Researcher: A phenylalanine in a loop is the only aromatic residue at this site on a Streptomyces anti-sigma factor antagonist. The rest is largely helical, mixing leucines with small polar residues and neighboring arginines.

The target sequence is: MTHFPEAPGLASLPHGADEGITVSARPTADGTAVTIRGELDIVSAASLRTCLFQAITACADGGGLALDLSQVTFCDSTGLNVLLLARRRALGEHHTMVITAAGPQVTRLLETTGAAPLFTGTTRQLNSGENET

The starting design, an 84-residue minibinder, is: SKREAILDDIVEVIIELAKDGGIDIDEVIEGMNSFDSPVDFLAKLFKIFKDANPDNEEKVLEGKVAFSALILDYLEYREFFKNQ

Modeller: Every structure and outcome here comes from computation, with no affinity measured. The starting design has no reliably predicted position on the target.

Researcher: What happens with Glu62Lys and Glu76Ser, both in the binder's fourth helix?

Modeller: The pair is predicted to weaken binding. It removes negative charge, but neither version docks convincingly, so contacts offer no explanation.

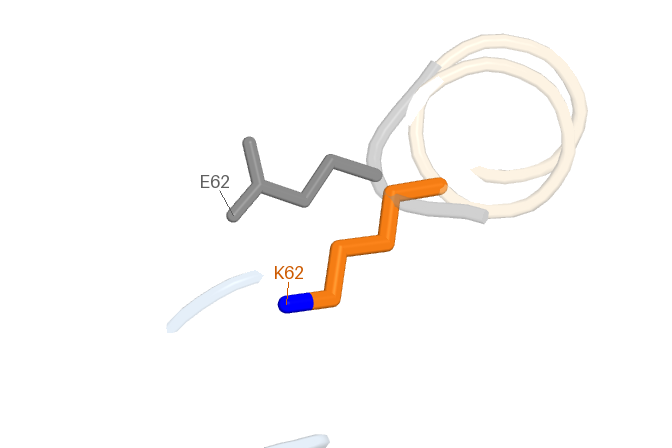
Glu62Lys, with the old binder laid onto the new pose, shows the old side chain in gray and the new in orange, while target residues, blue in these close-ups, are too distant to appear. These views use one predicted model apiece and draw its polar contacts as dashes; the description keeps to bonds found in a majority of the models.

Researcher: And Asp9Asn in the binder's first helix, with Val65Asn in the fourth?

Modeller: That candidate comes out behind in the prediction. Asparagine suits helices poorly, which may matter, but the placement remains uncertain.

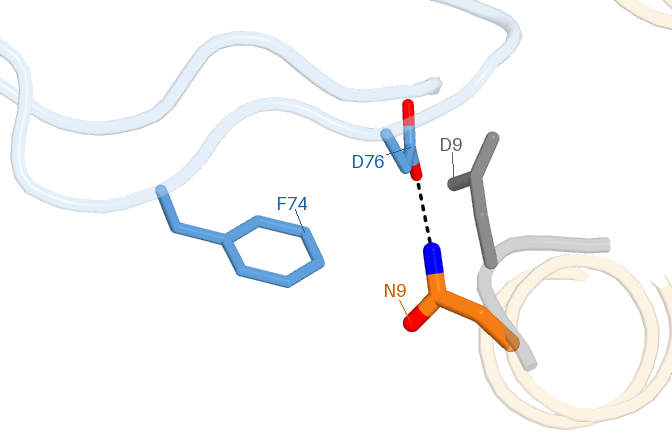
Asp9Asn is shown with target Phe74 and Asp76, the old binder laid onto the new pose.

Researcher: What about Leu61Pro, in the fourth helix?

Modeller: The predicted effect is negative. No dependable pose emerges, though proline lacks a backbone hydrogen-bond donor and could disrupt the helix.

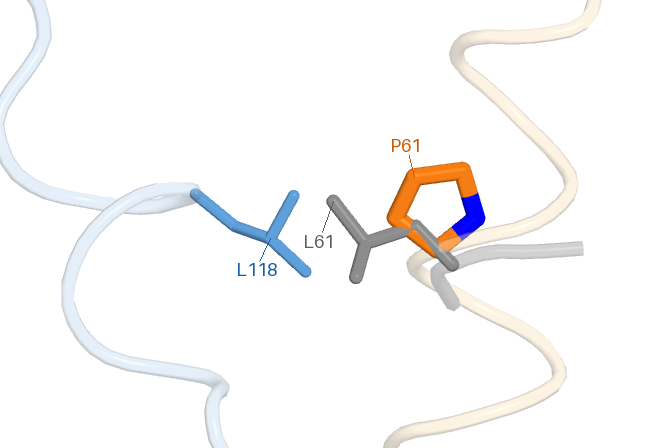
Leu61Pro is shown with target Leu118.

Researcher: Further along that helix, how does Ala69Ser fare?

Modeller: It is computed to be unfavorable. Serine is more polar and less helix-forming than alanine, a possible cause that the unresolved docking cannot confirm.

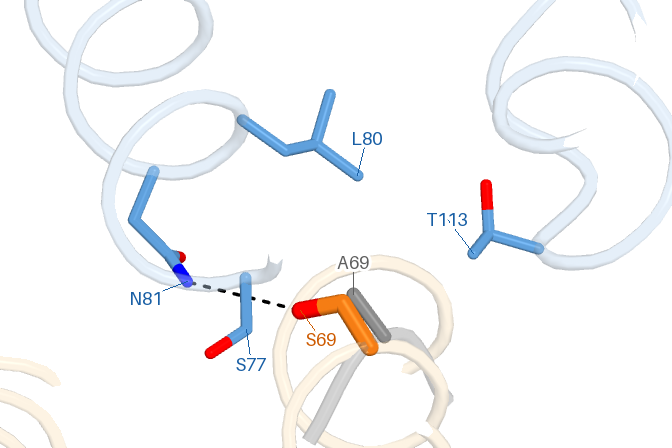
Ala69Ser is shown with target Ser77, Leu80, Asn81 and Thr113.

Researcher: Suppose Asp9Leu is combined with Val65Ile?

Modeller: The result is a poorer predicted binder. Both mutations add hydrophobic bulk without settling the binder on the target, and their effects cannot be separated.

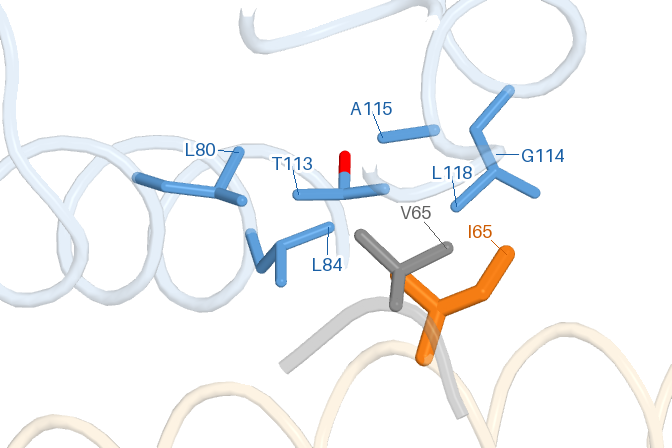
Val65Ile is shown with target Leu80, Thr113, Ala115 and Leu118.

Researcher: What does Val65Tyr do alone?

Modeller: It is predicted to weaken binding. A large ring replaces a compact side chain, with no trustworthy contacts to explain the loss.

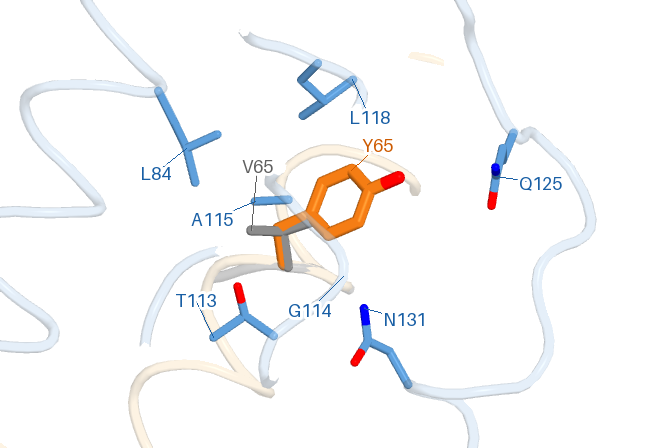
Val65Tyr is shown with target Leu84, Thr113, Ala115 and Leu118.

Researcher: And Glu62Tyr?

Modeller: This falls behind in the prediction, again without a credible pose to interpret. The starting design is still the running best.

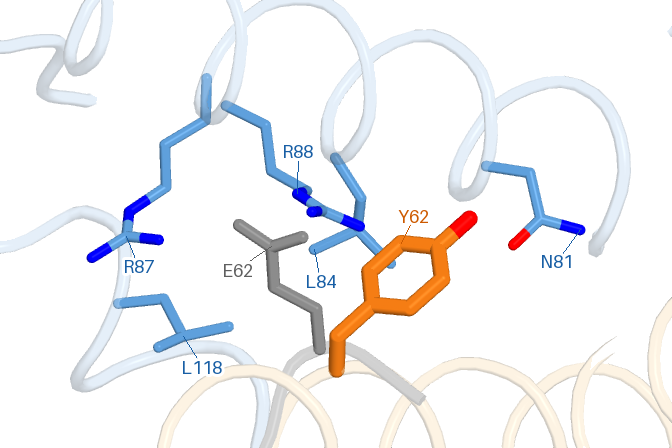
Glu62Tyr is shown with target Leu84, Arg87, Arg88 and Leu118.

Researcher: What follows from Glu76Arg and Tyr77Phe, in the binder's fourth helix?

Modeller: Together they are predicted to strengthen binding, and both enter the running best. A defined pose appears, with binder Arg76 against target Phe74, while binder Phe77 makes no lasting contact. Arginine can lie along an aromatic ring, and the charge reversal might suit target Asp76, but neither mutation is isolated.

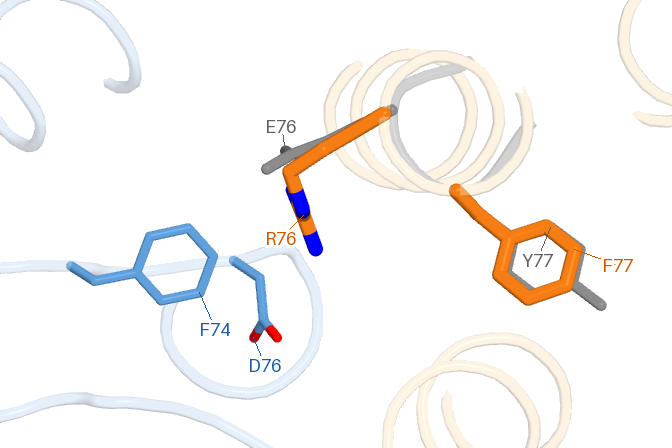
Glu76Arg and Tyr77Phe are shown with target Phe74 and Asp76.

Researcher: How about Ala66Leu, in the same helix?

Modeller: Its predicted effect is positive, and it is carried forward. The alanine only grazes target Leu84, whereas leucine packs against both Leu84 and Asn81. The longer hydrophobic side chain probably fills a gap beside the target helix.

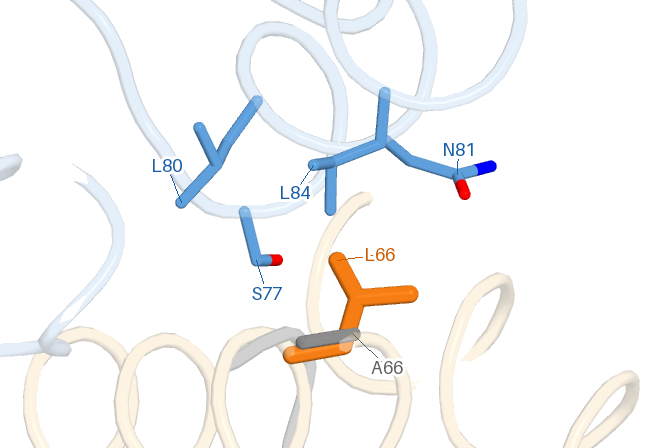
Ala66Leu is shown with target Ser77, Leu80, Asn81 and Leu84.

Researcher: In the binder's first helix, what does Glu12Asp change?

Modeller: Predicted binding is essentially unchanged, so the running best stays. The glutamate brushes target Ile42, and the shorter aspartate loses that touch. Binder Asp9 also ceases to sit near the like-charged target Asp76. These changes may be minor or may offset each other.

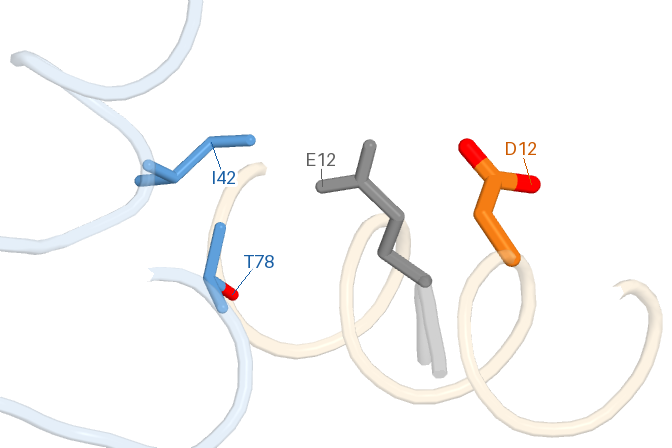
Glu12Asp is shown with target Ile42 and Thr78.

Researcher: What about Val13Gln in that helix, together with Leu66Tyr?

Modeller: That candidate is a much poorer predicted binder. Binder Val13 loses its packing on target Ser77, and position 66 loses Asn81 and Leu84, with neither replacement holding a contact. The pose moves, and binder Asp9 leaves target Asp76. Larger, more polar side chains may not fit here, though either mutation could be responsible.

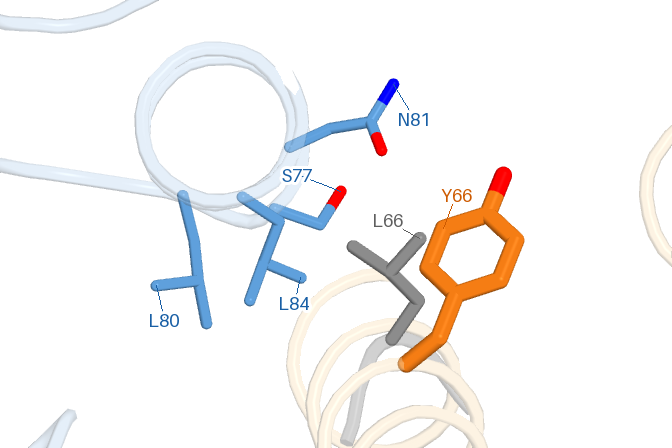
Leu66Tyr is shown with target Ser77, Leu80, Asn81 and Leu84.

Researcher: And Glu12Leu with Lys59Tyr, in the fourth helix?

Modeller: The prediction is about level, and neither is kept. Binder Leu12 gives up the faint contact with target Ile42, while binder Tyr59 rests against target Arg88, which the lysine only skims. An added contact does not guarantee a predicted gain.

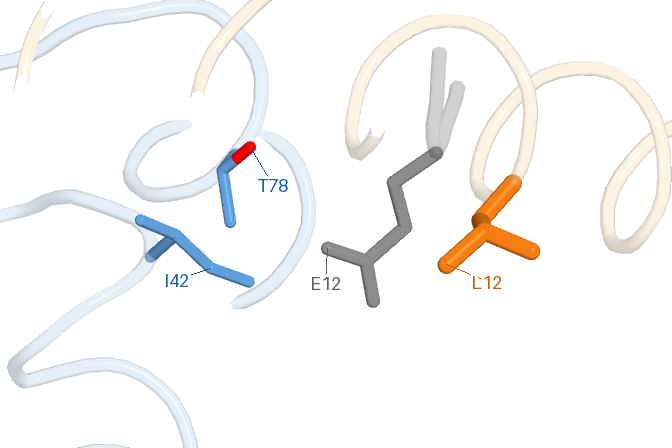
Glu12Leu is shown with target Ile42 and Thr78.

Researcher: What happens when Glu58Asn accompanies Glu62Lys, both in the fourth helix?

Modeller: They are computed to be strongly unfavorable. In the running best, binder Glu58 forms a salt bridge with target Arg87, and binder Glu62 pairs with Arg87 and Arg88. With the mutations, the binder no longer docks reliably. Removing those acids and bringing lysine toward the arginines plausibly turns attraction into repulsion.

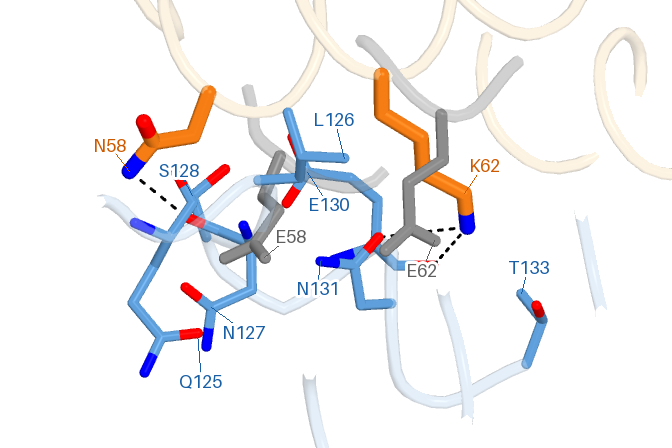
Glu58Asn and Glu62Lys are shown with target residues including Gln125, Leu126, Glu130 and Asn131.

Researcher: How does Glu62Tyr fare in the current running best?

Modeller: Here it is computed to be roughly neutral, and is not retained. The salt bridges at this position disappear and the pose adjusts, but tyrosine packs against target Leu84, Arg88 and Leu118 and hydrogen-bonds to Arg87. Those contacts apparently compensate. The same mutation is unfavorable in the starting design, so context matters.

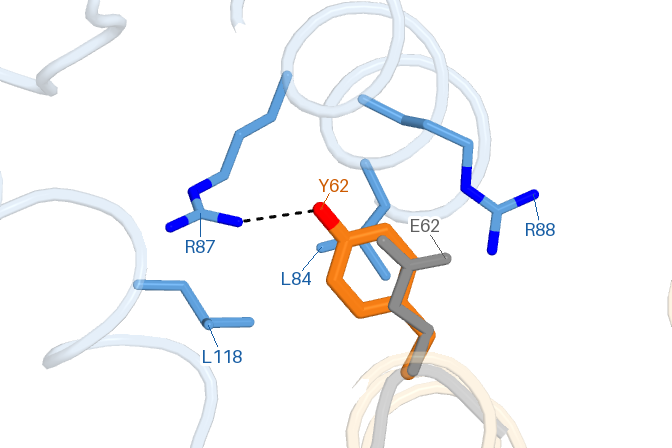
Glu62Tyr is shown with target Leu84, Arg87, Arg88 and Leu118.

Researcher: What about Val65Leu?

Modeller: It comes out behind in the prediction. Valine nestles against target Leu80, Thr113 and Ala115. Leucine keeps Ala115 but trades the others for Gly114 and Leu118. This suggests a spot suited to valine's compact shape, consistent with the earlier losses involving asparagine, isoleucine and tyrosine, although those lack reliable poses.

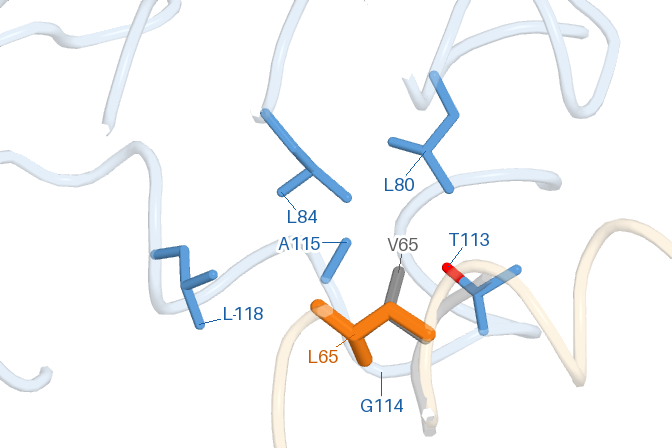
Val65Leu is shown with target Leu80, Thr113, Gly114, Ala115 and Leu118.

Researcher: In the binder's third helix, what does Lys44Tyr do?

Modeller: It gives a better predicted binder and joins the running best. Neither side chain holds a contact with the target, so the interface does not explain the gain.

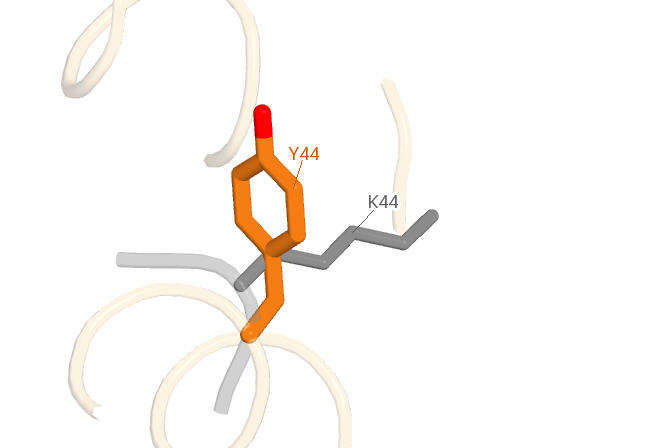
Lys44Tyr is shown with no target residue near enough to draw.

Researcher: And Glu16Trp in the first helix, with Phe35Asn in a binder loop?

Modeller: The pair comes out ahead in the prediction, and both are kept. Binder Glu16 hydrogen-bonds to target Asn81, whereas tryptophan lies across Asn81 and Leu85. Its broad ring may bury more hydrophobic surface. Position 35 has no persistent target contact either way, but an indirect contribution remains possible.

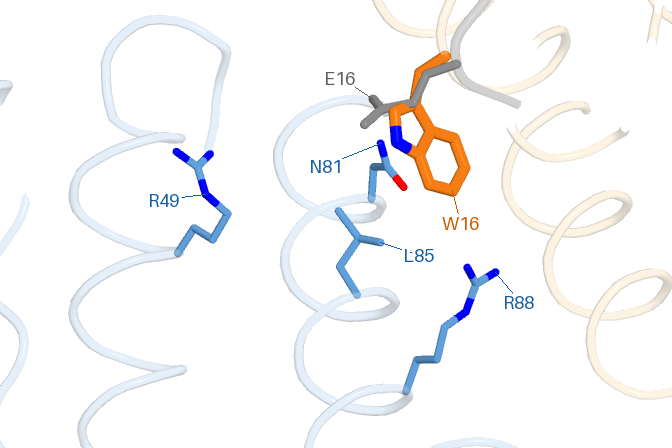
Glu16Trp is shown with target Arg49, Asn81, Leu85 and Arg88.

Researcher: What about Phe41Arg and Ala52Phe, both in the third helix?

Modeller: They are predicted to weaken binding greatly. Neither position engages the target before or after, yet the pose changes. Binder Asp9 leaves target Ile42 and Asp76, and binder Val13 loses target Ser77. The mutations may disturb the binder's own packing and displace its first helix.

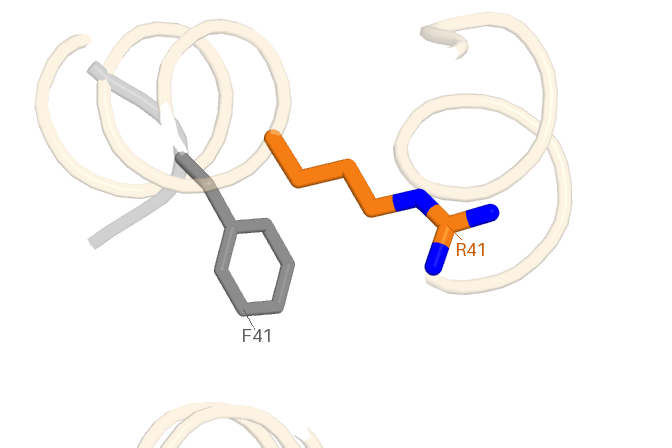
Phe41Arg is shown with no target residue within drawing range.

Researcher: Which design is best overall?

Modeller: The one carrying Glu16Trp, Phe35Asn, Lys44Tyr, Ala66Leu, Glu76Arg and Tyr77Phe. It is a far better predicted binder than the start, with a confidently modelled interface.

Its sequence is: SKREAILDDIVEVIIWLAKDGGIDIDEVIEGMNSNDSPVDFLAYLFKIFKDANPDNEEKVLEGKVLFSALILDYLRFREFFKNQ

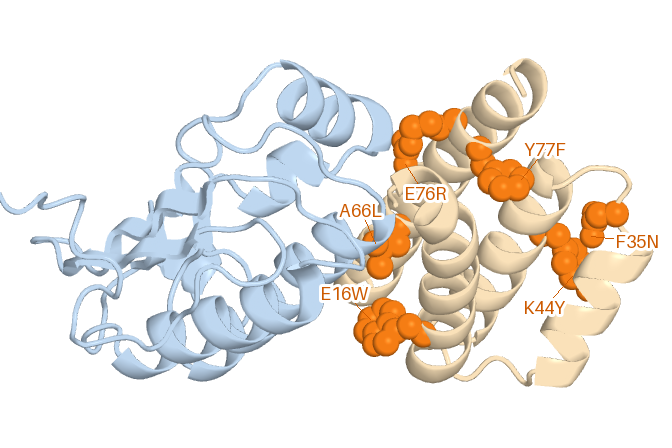
The whole final complex shows the target in pale blue, the binder in pale orange and side chains that differ from the start as orange spheres.

Researcher: What does this target want from a binder?

Modeller: The predictions favor a hydrophobic helical face with acids at one end. On the binder's fourth helix, compact Val65 fits target Leu80, Thr113 and Ala115, while Leu66 covers target Leu80, Asn81 and Leu84. Binder Leu61 and Leu72 meet target Leu118 and Thr112. Binder Ala69, Leu70 and Asp73 surround target Ser77, with Asp73 hydrogen-bonding to it, and binder Arg76 lies against target Phe74.

The first helix supplies a small hydrophobic residue, Val13, at target Ser77 and Thr78, and a broad aromatic one, Trp16, at target Asn81 and Leu85. Binder Asp20, Glu58 and Glu62 answer the target's Arg87 and Arg88, although tyrosine can stand in at 62. Binder Asp9 and Asp73 remain near target Asp76, so some like-charge proximity is tolerated.

The predictions argue against extra bulk at binder position 65, proline at 61 and serine at 69. From paired mutations, they also disfavor larger polar residues at 13 and 66, losing the acid at 58 while making 62 positive, and drastic changes at 41 and 52, even though those lie away from the interface.